# A nanobody on the helical face of a bacterial four helix bundle protein

The starting design was a nanobody that lay against the helices of its target, a bacterial four helix bundle protein, using framework residues as well as all three CDRs. All structures and changes in binding described here came from prediction, not from measurement.

Target sequence: MRRRTKQAALRIIRLFQQLPRTGEASVLGKQLLRASTSVAANFRAACRGRSSAEWYAKLCIGVEEADETLFWLELLGDANIFSKARLANLEQEYKEIVSILASIRKKAKAKS

Starting nanobody: EVQLLESGGGEVQPGGSLRLSCAASGFTVSNRAMSWYRQAPGKQREWVSTITVRGITLYAESVKGRFTISRDNAKNTLYLQMSSLRAEDTAVYYCAAPKGRRYGGSPSTTGGSLYWGQGTLVTVKP

Here is the predicted structure of the unmutated complex.
């Protein structure tokens, strides 16, 4: 999961580099970069945490940031900044990331 | 249960103004990115505007400078202030919110990740 969330953030960075230089594309792109890199950073922090409480807290943030990343990807398509076909694989990846992180969080809560 | 209820639509002359409202229940509007979409007769639904959780506002190019999205957290309501209306703005306007903060094993579907209101009709006379 640490490698997967980092690789997904790198794909977002490559997508950002290809965005049109319009005002909306820039704003959406910056939101997308912040949320996607935050997923990787928070999951790394969760893995390095020293308590079950810290593990759970960082997982909660990671799940929320992954869902936000998915939302910004969907909005890029809805705004016609990129085609849905171009975004489809990356949207699917973040759907899977949200699902996996939510499952890990659920298991973490059940152990407490 | 999440519900979105749009109001404020009506008939207006070109150059006129309207304010649309979207009363939300089942969640707090300030905790989600909130959007307006519209659908003209025979057209696909199109994105109009979004306000982010942090309060950043975004607009489709066709409405930029004429429309203003806002929210009132005390009333749990999203607004769209429309001015300098044109015939091309005639559509059913929809309020939209991202589905749930629920992440436990139930991933959202592509394109179906939004709750929708029933819409409010805006008619700009030719």
């Amino acid at each position: 999961m640490r490698r997967r969330t980092k690789q997904a953030a790198l794909r977002i960075i490559r997508l950002f580099q290809q965005l049109p230089r319009t005002g909306e594309a820039s704003v959406l792109g910056k939101q997308l970069l912040r949320a996607s890199t935050s997923v990787a950073a928070n999951f790394r922090a969760a893995c390095r945490g020293r308590s079950s409480a810290e593990w759970y807290a960082k997982l909660c943030i990671g799940v929320e940031e992954a869902d936000e990343t998915l939302f910004w990807l969907e909005l890029l398509g809805d705004a016609n900044i990129f085609s849905k076909a171009r975004l489809a694989n990356l949207e699917q990846e973040y759907k899977e990331i949200v699902s996996i992180l939510a499952s890990i969080r659920k298991k973490a809560k059940a152990k407490s | 249960e999440v519900q979105l209820l749009e109001s404020g639509g009506g008939e207006v002359q070109p150059g006129g103004s309207l304010r649309l409202s979207c009363a939300a229940s089942g969640f707090t509007v300030s905790n989600r990115a909130m959007s307006w979409y519209r659908q003209a007769p025979g057209k696909q639904r199109e994105w109009v505007s979004t306000i982010t959780v942090r309060g950043i506002t975004l607009y489709a190019e066709s409405v930029k400078g004429r429309f203003t999205i806002s929210r009132d957290n005390a009333k749990n309501t999203l607004y769209l202030q429309m001015s300098s209306l044109r015939a091309e703005d005639t559509a059913v306007y929809y309020c939209a919110a991202p589905k749930g903060r629920r992440y436990g094993g139930s991933p959202s579907t592509t394109g179906g990740s939004l709750y929708w209101g029933q819409g409010t009709l805006v008619t700009v006379k030719p």

Residues are numbered sequentially along each chain, without an antibody numbering scheme. Ala33 in the nanobody's CDR1 and Pro98 and Leu114 in its CDR3 gathered around target Phe71, while binder Ser113 formed a hydrogen bond with target Glu74. From CDR2, Thr50 rested on target Leu75, Ile56 on target Val27, and Leu58 on target Val27 and Leu28.

In the framework, Trp47 covered target Leu75, Asp78 and Ala79, and Tyr37 lay against the same aspartate and hydrogen-bonded to it. Target Glu24 formed a salt bridge with binder Lys64 but also sat near the like charge of binder Glu61. Each mutant was made from the best design so far and compared with it.

## CDR2 at target Leu75

The first mutant, T50L, scored below the starting design. Binder Thr50 had rested against target Leu75, and with leucine there the nanobody could not be placed reliably. Pairing two leucines looks reasonable chemically, but the longer side chain may have needed more room than this site offered.

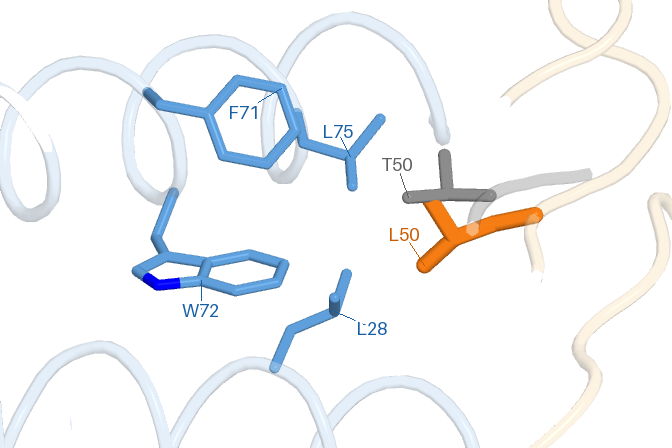
T50L beside target Leu28, Phe71, Trp72 and Leu75, with the old side chain in gray, the new one in orange and target residues in blue. In every panel, a dashed line is a polar contact in that particular model; the text counts only contacts that most of the models share.

## CDR3 near target Asp67

Y103G left predicted affinity about where it was, and the starting design was retained. Binder Tyr103 had only grazed target Asp67; glycine made no lasting contact, and the nanobody shifted on the target. That a whole ring could go without penalty suggested it had contributed little.

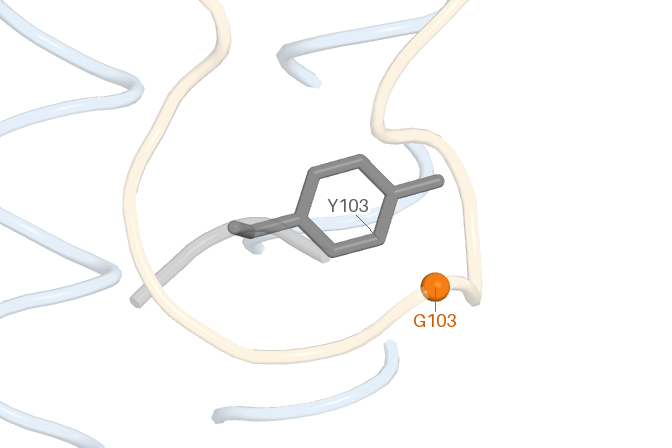
Y103G, with the earlier binder superimposed on the new pose and no target residue near enough to draw.

With S108L, predicted affinity fell. Binder Ser108 had no stable contact with the target in the starting design, yet the leucine mutant had no well-defined binding mode. The contacts did not explain this, although a bulky hydrophobic group might have altered the conformation of the loop.

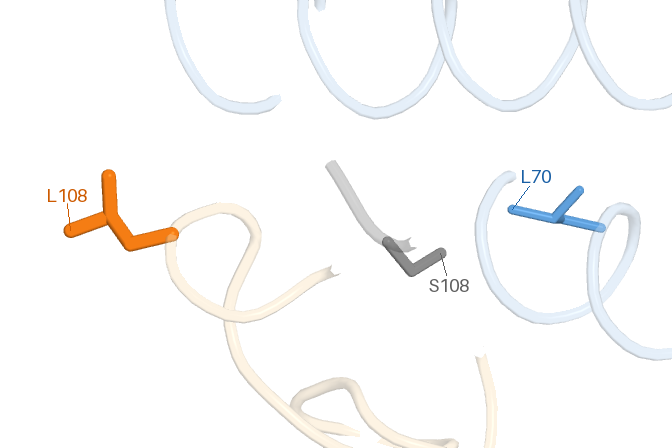
S108L superimposed on the earlier design's pose, near target Leu70.

Y103R scored about level with the starting design and was not kept. The nanobody moved, and the faint contact between binder Tyr103 and target Asp67 gave way to no persistent interaction. Offering a positive charge near an acidic residue was not enough to produce a salt bridge.

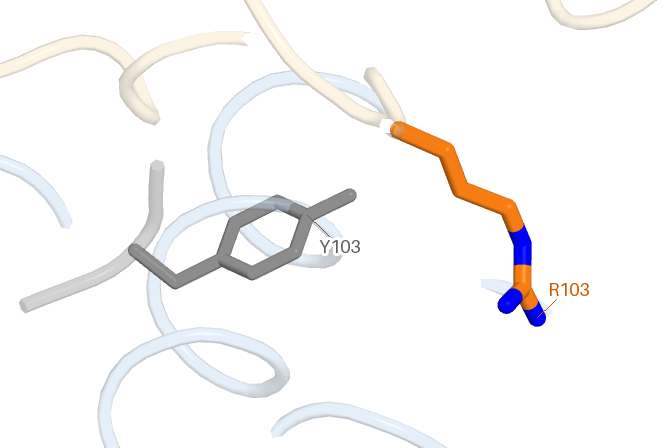
Y103R, with the earlier binder overlaid on the new pose and no target residue within drawing range.

Valine at the same position, Y103V, was expected to give a weaker binder. Where tyrosine had brushed target Asp67, this mutant yielded no trustworthy pose. Since glycine and arginine were both tolerated, loss of the ring was an unlikely cause; perhaps valine's branching next to the backbone suited the loop poorly.

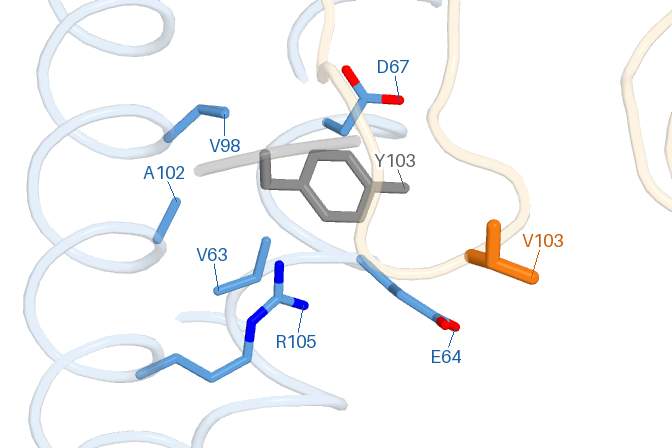
Y103V overlaid on the earlier design's pose, with target Val63, Glu64, Asp67, Val98, Ala102 and Arg105.

P98Y was expected to enhance affinity, and this mutant became the best design so far. Binder Pro98 had touched only target Phe71. Tyrosine kept that contact and added hydrogen bonds to the side chain of target Asp67 and to the backbone of target Asp67 and Glu68. The pose also shifted, and the backbone of binder Gly105 gained a hydrogen bond to target Arg105. The larger ring, its hydroxyl or the new seating could each have contributed.

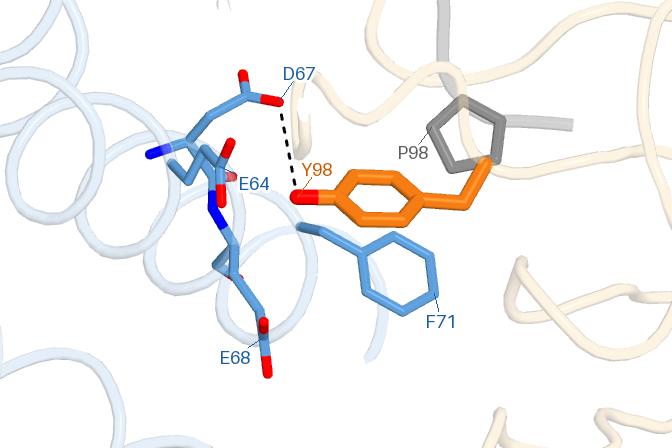
P98Y among target Glu64, Asp67, Glu68 and Phe71.

## CDR2 across target Glu24, Val27, Leu28 and Leu75

Y59H scored below the P98Y design. The backbone of binder Tyr59 had hydrogen-bonded to target Glu24, whereas histidine held no consistent contact. Elsewhere, binder Thr50 gained contact with target Phe71 and binder Leu58 with target Trp72. Because the lost bond came from the backbone, the tyrosine side chain may have served to hold this stretch in position.

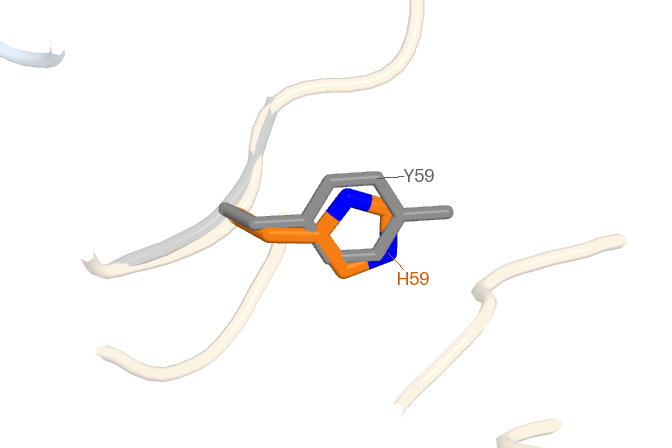
Y59H, with the earlier binder placed on the new pose and no target residue close enough to show.

Predicted affinity fell sharply with L58H. Binder Leu58 had been lying against target Glu24, Val27 and Leu28, and the histidine mutant could not be positioned with confidence. The valine and leucine form a nonpolar patch on the target, probably a poor partner for an imidazole whose nitrogens need hydrogen bonds when buried.

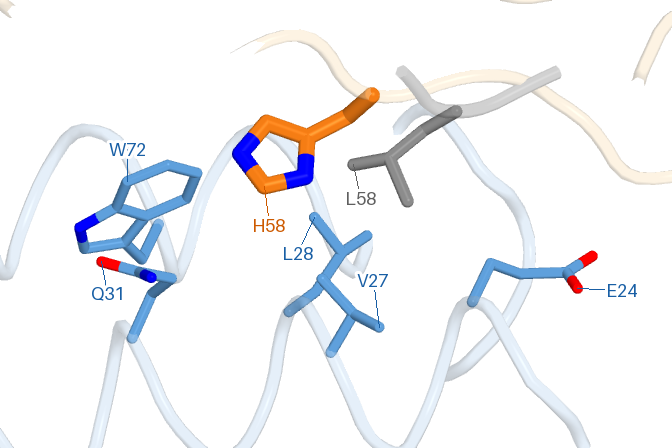
L58H with target Glu24, Val27, Leu28, Gln31 and Trp72.

The T50W mutant was expected to be a much weaker binder. In place of the modest contact between binder Thr50 and target Leu75, there was no dependable model of the complex. Both leucine and tryptophan had now lost out to threonine, which pointed to limited space at this position.

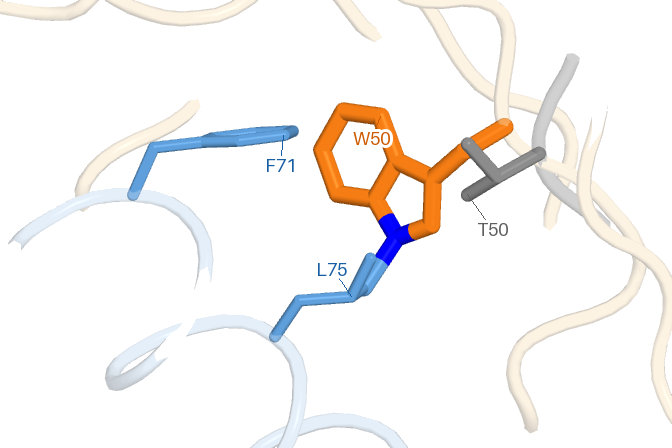
T50W next to target Phe71 and Leu75.

## CDR3 and CDR2 side chains facing the helices

Y98F made little difference to predicted affinity, so tyrosine stayed. Phenylalanine gave up the hydrogen bonds of binder Tyr98 but lay against target Asp67, Glu68 and Phe71. The two side chains differ only by a hydroxyl, so the advantage over proline probably came mostly from the ring. Hydrogen bonds at an interface often add little, since they replace bonds to water.

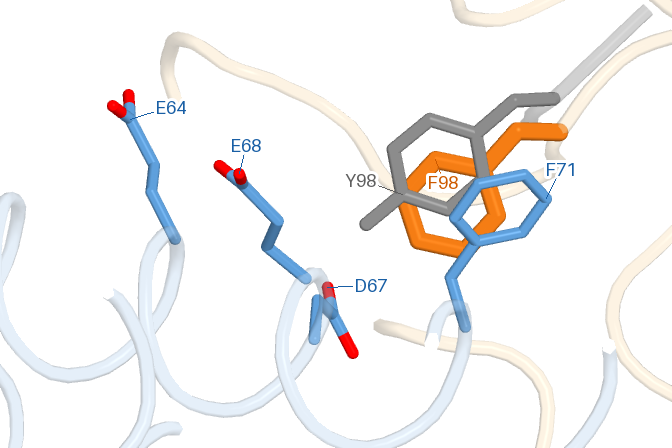
Y98F alongside target Glu64, Asp67, Glu68 and Phe71.

L58Y scored far below the best design so far. The fit of binder Leu58 against target Glu24, Val27 and Leu28 was replaced by no convincing arrangement of the two proteins. Taken with histidine, this suggested that a flat, rigid ring bearing polar atoms matched the patch much less well than an aliphatic side chain.

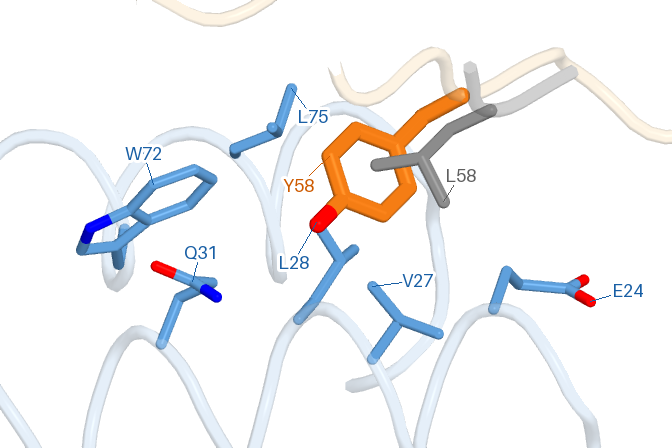
L58Y with target Glu24, Val27, Leu28, Gln31, Trp72 and Leu75.

Y103R, now made in the design carrying Tyr98, again left predicted affinity essentially unchanged and was set aside. In this pose binder Tyr103 only skimmed target Glu64, and arginine found no regular partner. A close approach between the like charges of binder Arg54 and target Arg34 disappeared, without evident benefit.

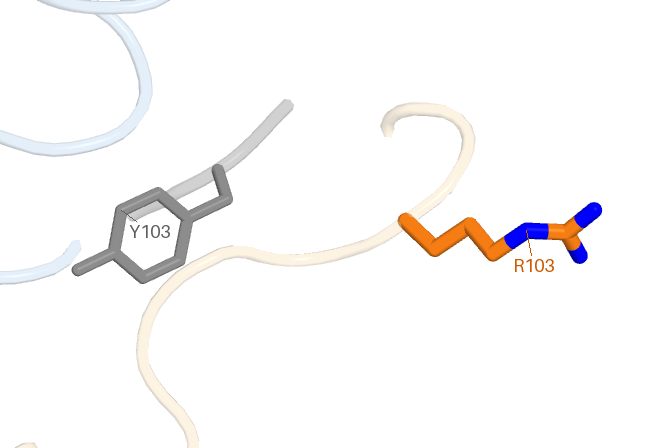
Y103R, with the preceding binder superimposed on the new pose and no target residue near enough to appear.

## CDR3 and CDR1 around target Phe71

Predicted affinity rose with S113T, which was carried forward alongside P98Y. Binder Ser113 had hydrogen-bonded to target Glu74 through both its backbone and its side chain. Threonine preserved these bonds and also nestled against target Leu70, Phe71 and Glu74. The likely gain was its extra methyl group, which supplied nonpolar contact while leaving the hydroxyl available.

There were changes elsewhere too. Binder Leu114 regained contact with target Phe71, binder Arg54 no longer sat near target Arg34, and binder Tyr98 lost its bond to the backbone of target Asp67.

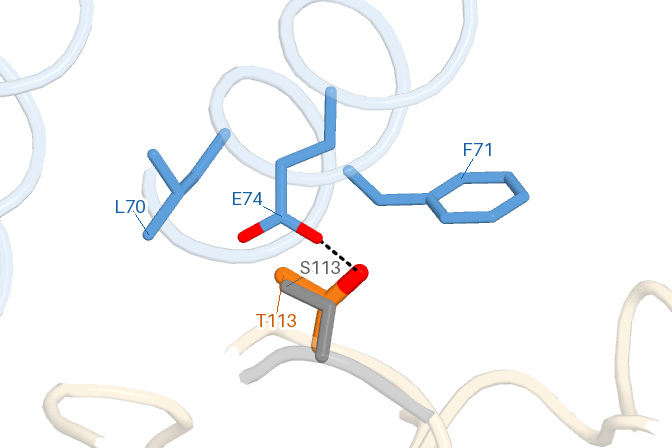
S113T beside target Leu70, Phe71 and Glu74.

A33P scored above that double mutant and joined the other two substitutions in the best design so far. Binder Ala33 had contacted target Phe71 alone, while proline reached target Trp72 as well. Proline's ring often sits well against aromatic faces, and its restricted backbone may also have steadied CDR1.

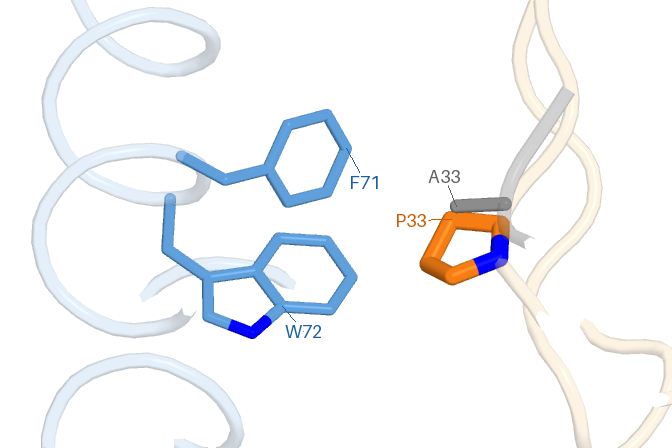
A33P with target Phe71 and Trp72.

Y98H was expected to reduce affinity greatly. Histidine retained the hydrogen bond to target Asp67 and the contact with target Phe71, but it lost tyrosine's packing against target Asp67 and Glu68 and the bond to the Glu68 backbone. Phenylalanine had earlier matched tyrosine with packing alone, so the smaller, more polar ring probably covered too little of the helix.

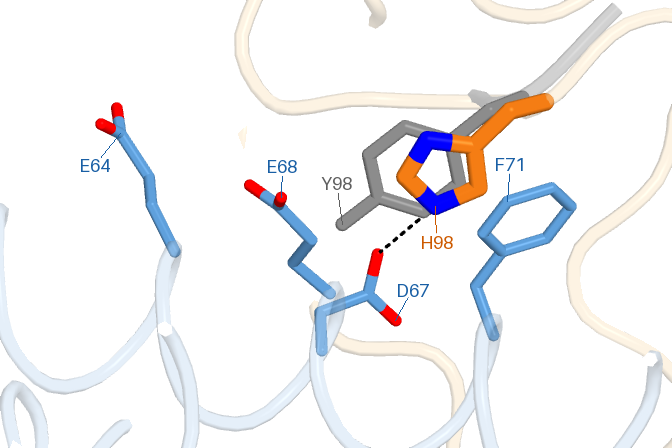
Y98H near target Glu64, Asp67, Glu68 and Phe71.

The L114Y mutant was expected to bind more weakly. Tyrosine touched target Phe71 as leucine had, but contacts were lost between binder Pro33 and target Trp72, binder Tyr98 and target Glu68, and binder Thr113 and target Leu70. The ring seemed to be accommodated at the expense of the surrounding packing.

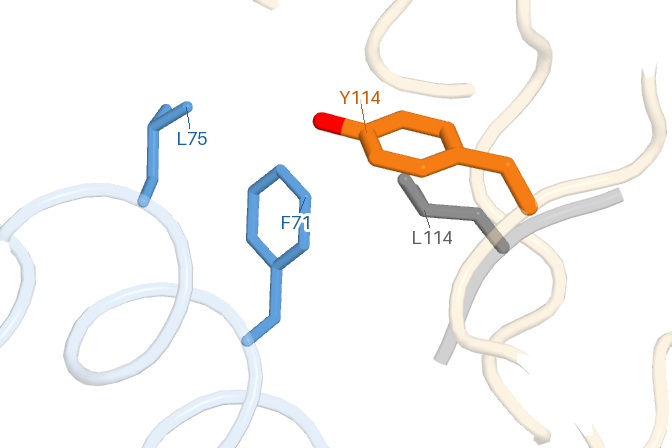
L114Y next to target Phe71 and Leu75.

Restoring the original proline with Y98P sent predicted affinity steeply down. Binder Pro98 still met target Phe71, but all of tyrosine's interactions with target Asp67 and Glu68 were gone. This supported the view that the position needed a ring large enough to extend along the helix.

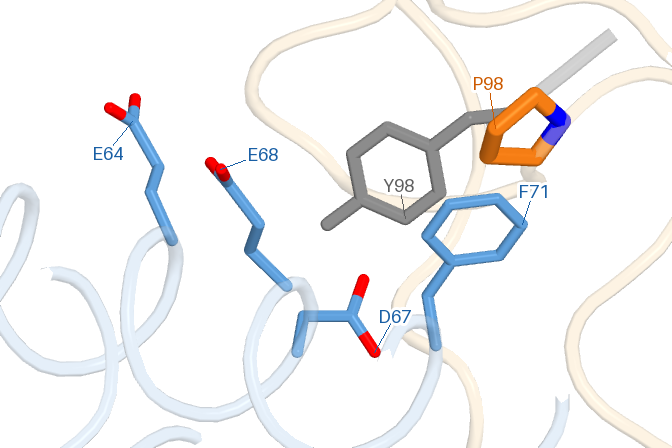
Y98P with target Glu64, Asp67, Glu68 and Phe71.

G100P scored below the best design so far. Binder Gly100 had made only glancing contact with target Asp67, proline made none that persisted, and binder Arg102 lost its packing against target Glu64. Glycine permits backbone angles that proline cannot adopt, so the substitution may have reshaped this part of CDR3.

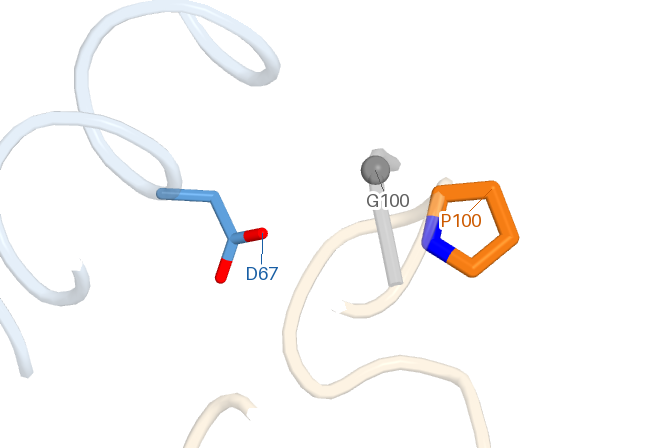
G100P near target Asp67.

L114F was expected to make a far weaker binder. Phenylalanine kept leucine's contact with target Phe71, but binder Pro33 came away from target Trp72, binder Ile56 left target Val27, and binder Tyr98 lost its bond to the backbone of target Glu68. Binder Thr52 picked up contact with target Trp72, while binder Glu61 approached the like charge of target Glu24. Both aromatic replacements for Leu114 thus appeared to disturb the wider interface, though the contacts did not clearly explain why phenylalanine cost more.

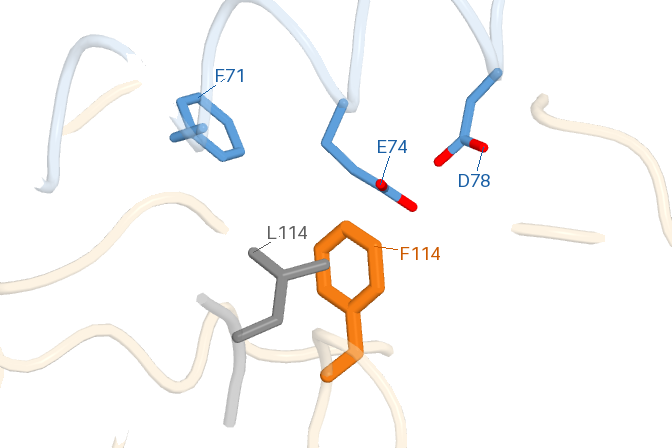
L114F beside target Phe71, Glu74 and Asp78.

## The whole interface

The best design overall carried A33P, P98Y and S113T. It scored far above the starting design, and its interface was predicted with moderate confidence. Alongside the contacts of these three residues, binder Arg101 lay against target Asp67, binder Ser108 hydrogen-bonded to that aspartate, and binder Arg102 rested on target Glu64.

Final nanobody: EVQLLESGGGEVQPGGSLRLSCAASGFTVSNRPMSWYRQAPGKQREWVSTITVRGITLYAESVKGRFTISRDNAKNTLYLQMSSLRAEDTAVYYCAAYKGRRYGGSPSTTGGTLYWGQGTLVTVKP

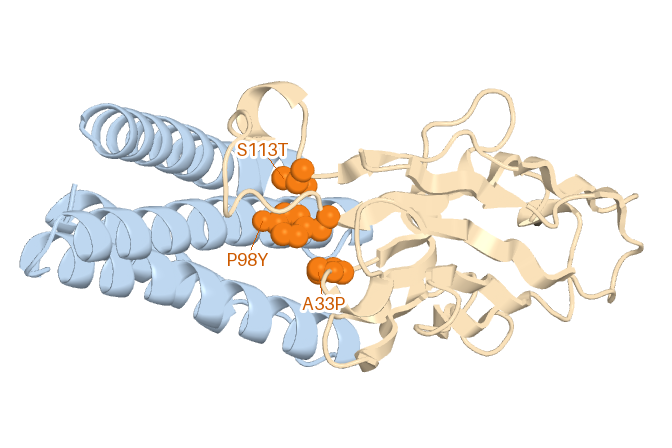
The whole final complex, with the target in pale blue, the binder in pale orange and the side chains that differ from the start as orange spheres.

The predictions favored a binder that fitted closely around target Phe71 and its neighbors. That meant tyrosine or phenylalanine at binder position 98 to span target Asp67, Glu68 and Phe71, proline at 33 to reach target Trp72, threonine at 113 to combine packing with hydrogen bonds to target Glu74, and leucine at 114. In CDR2 they favored a compact threonine at 50 against target Leu75 and an aliphatic leucine at 58 against target Val27 and Leu28. Binder Tyr37, Trp47, Ile56 and Lys64 completed the modelled interface, but were never varied.

The predictions argued against histidine or proline at binder position 98, aromatic rings at 58 or 114, and larger side chains at 50. They also disfavored histidine at 59, proline at 100, valine at 103 and leucine at 108, even though the side chains these replaced had little or no contact with the target at the time. Added bulk was favored only where it extended the packing around target Phe71 while preserving the fit of the neighboring residues.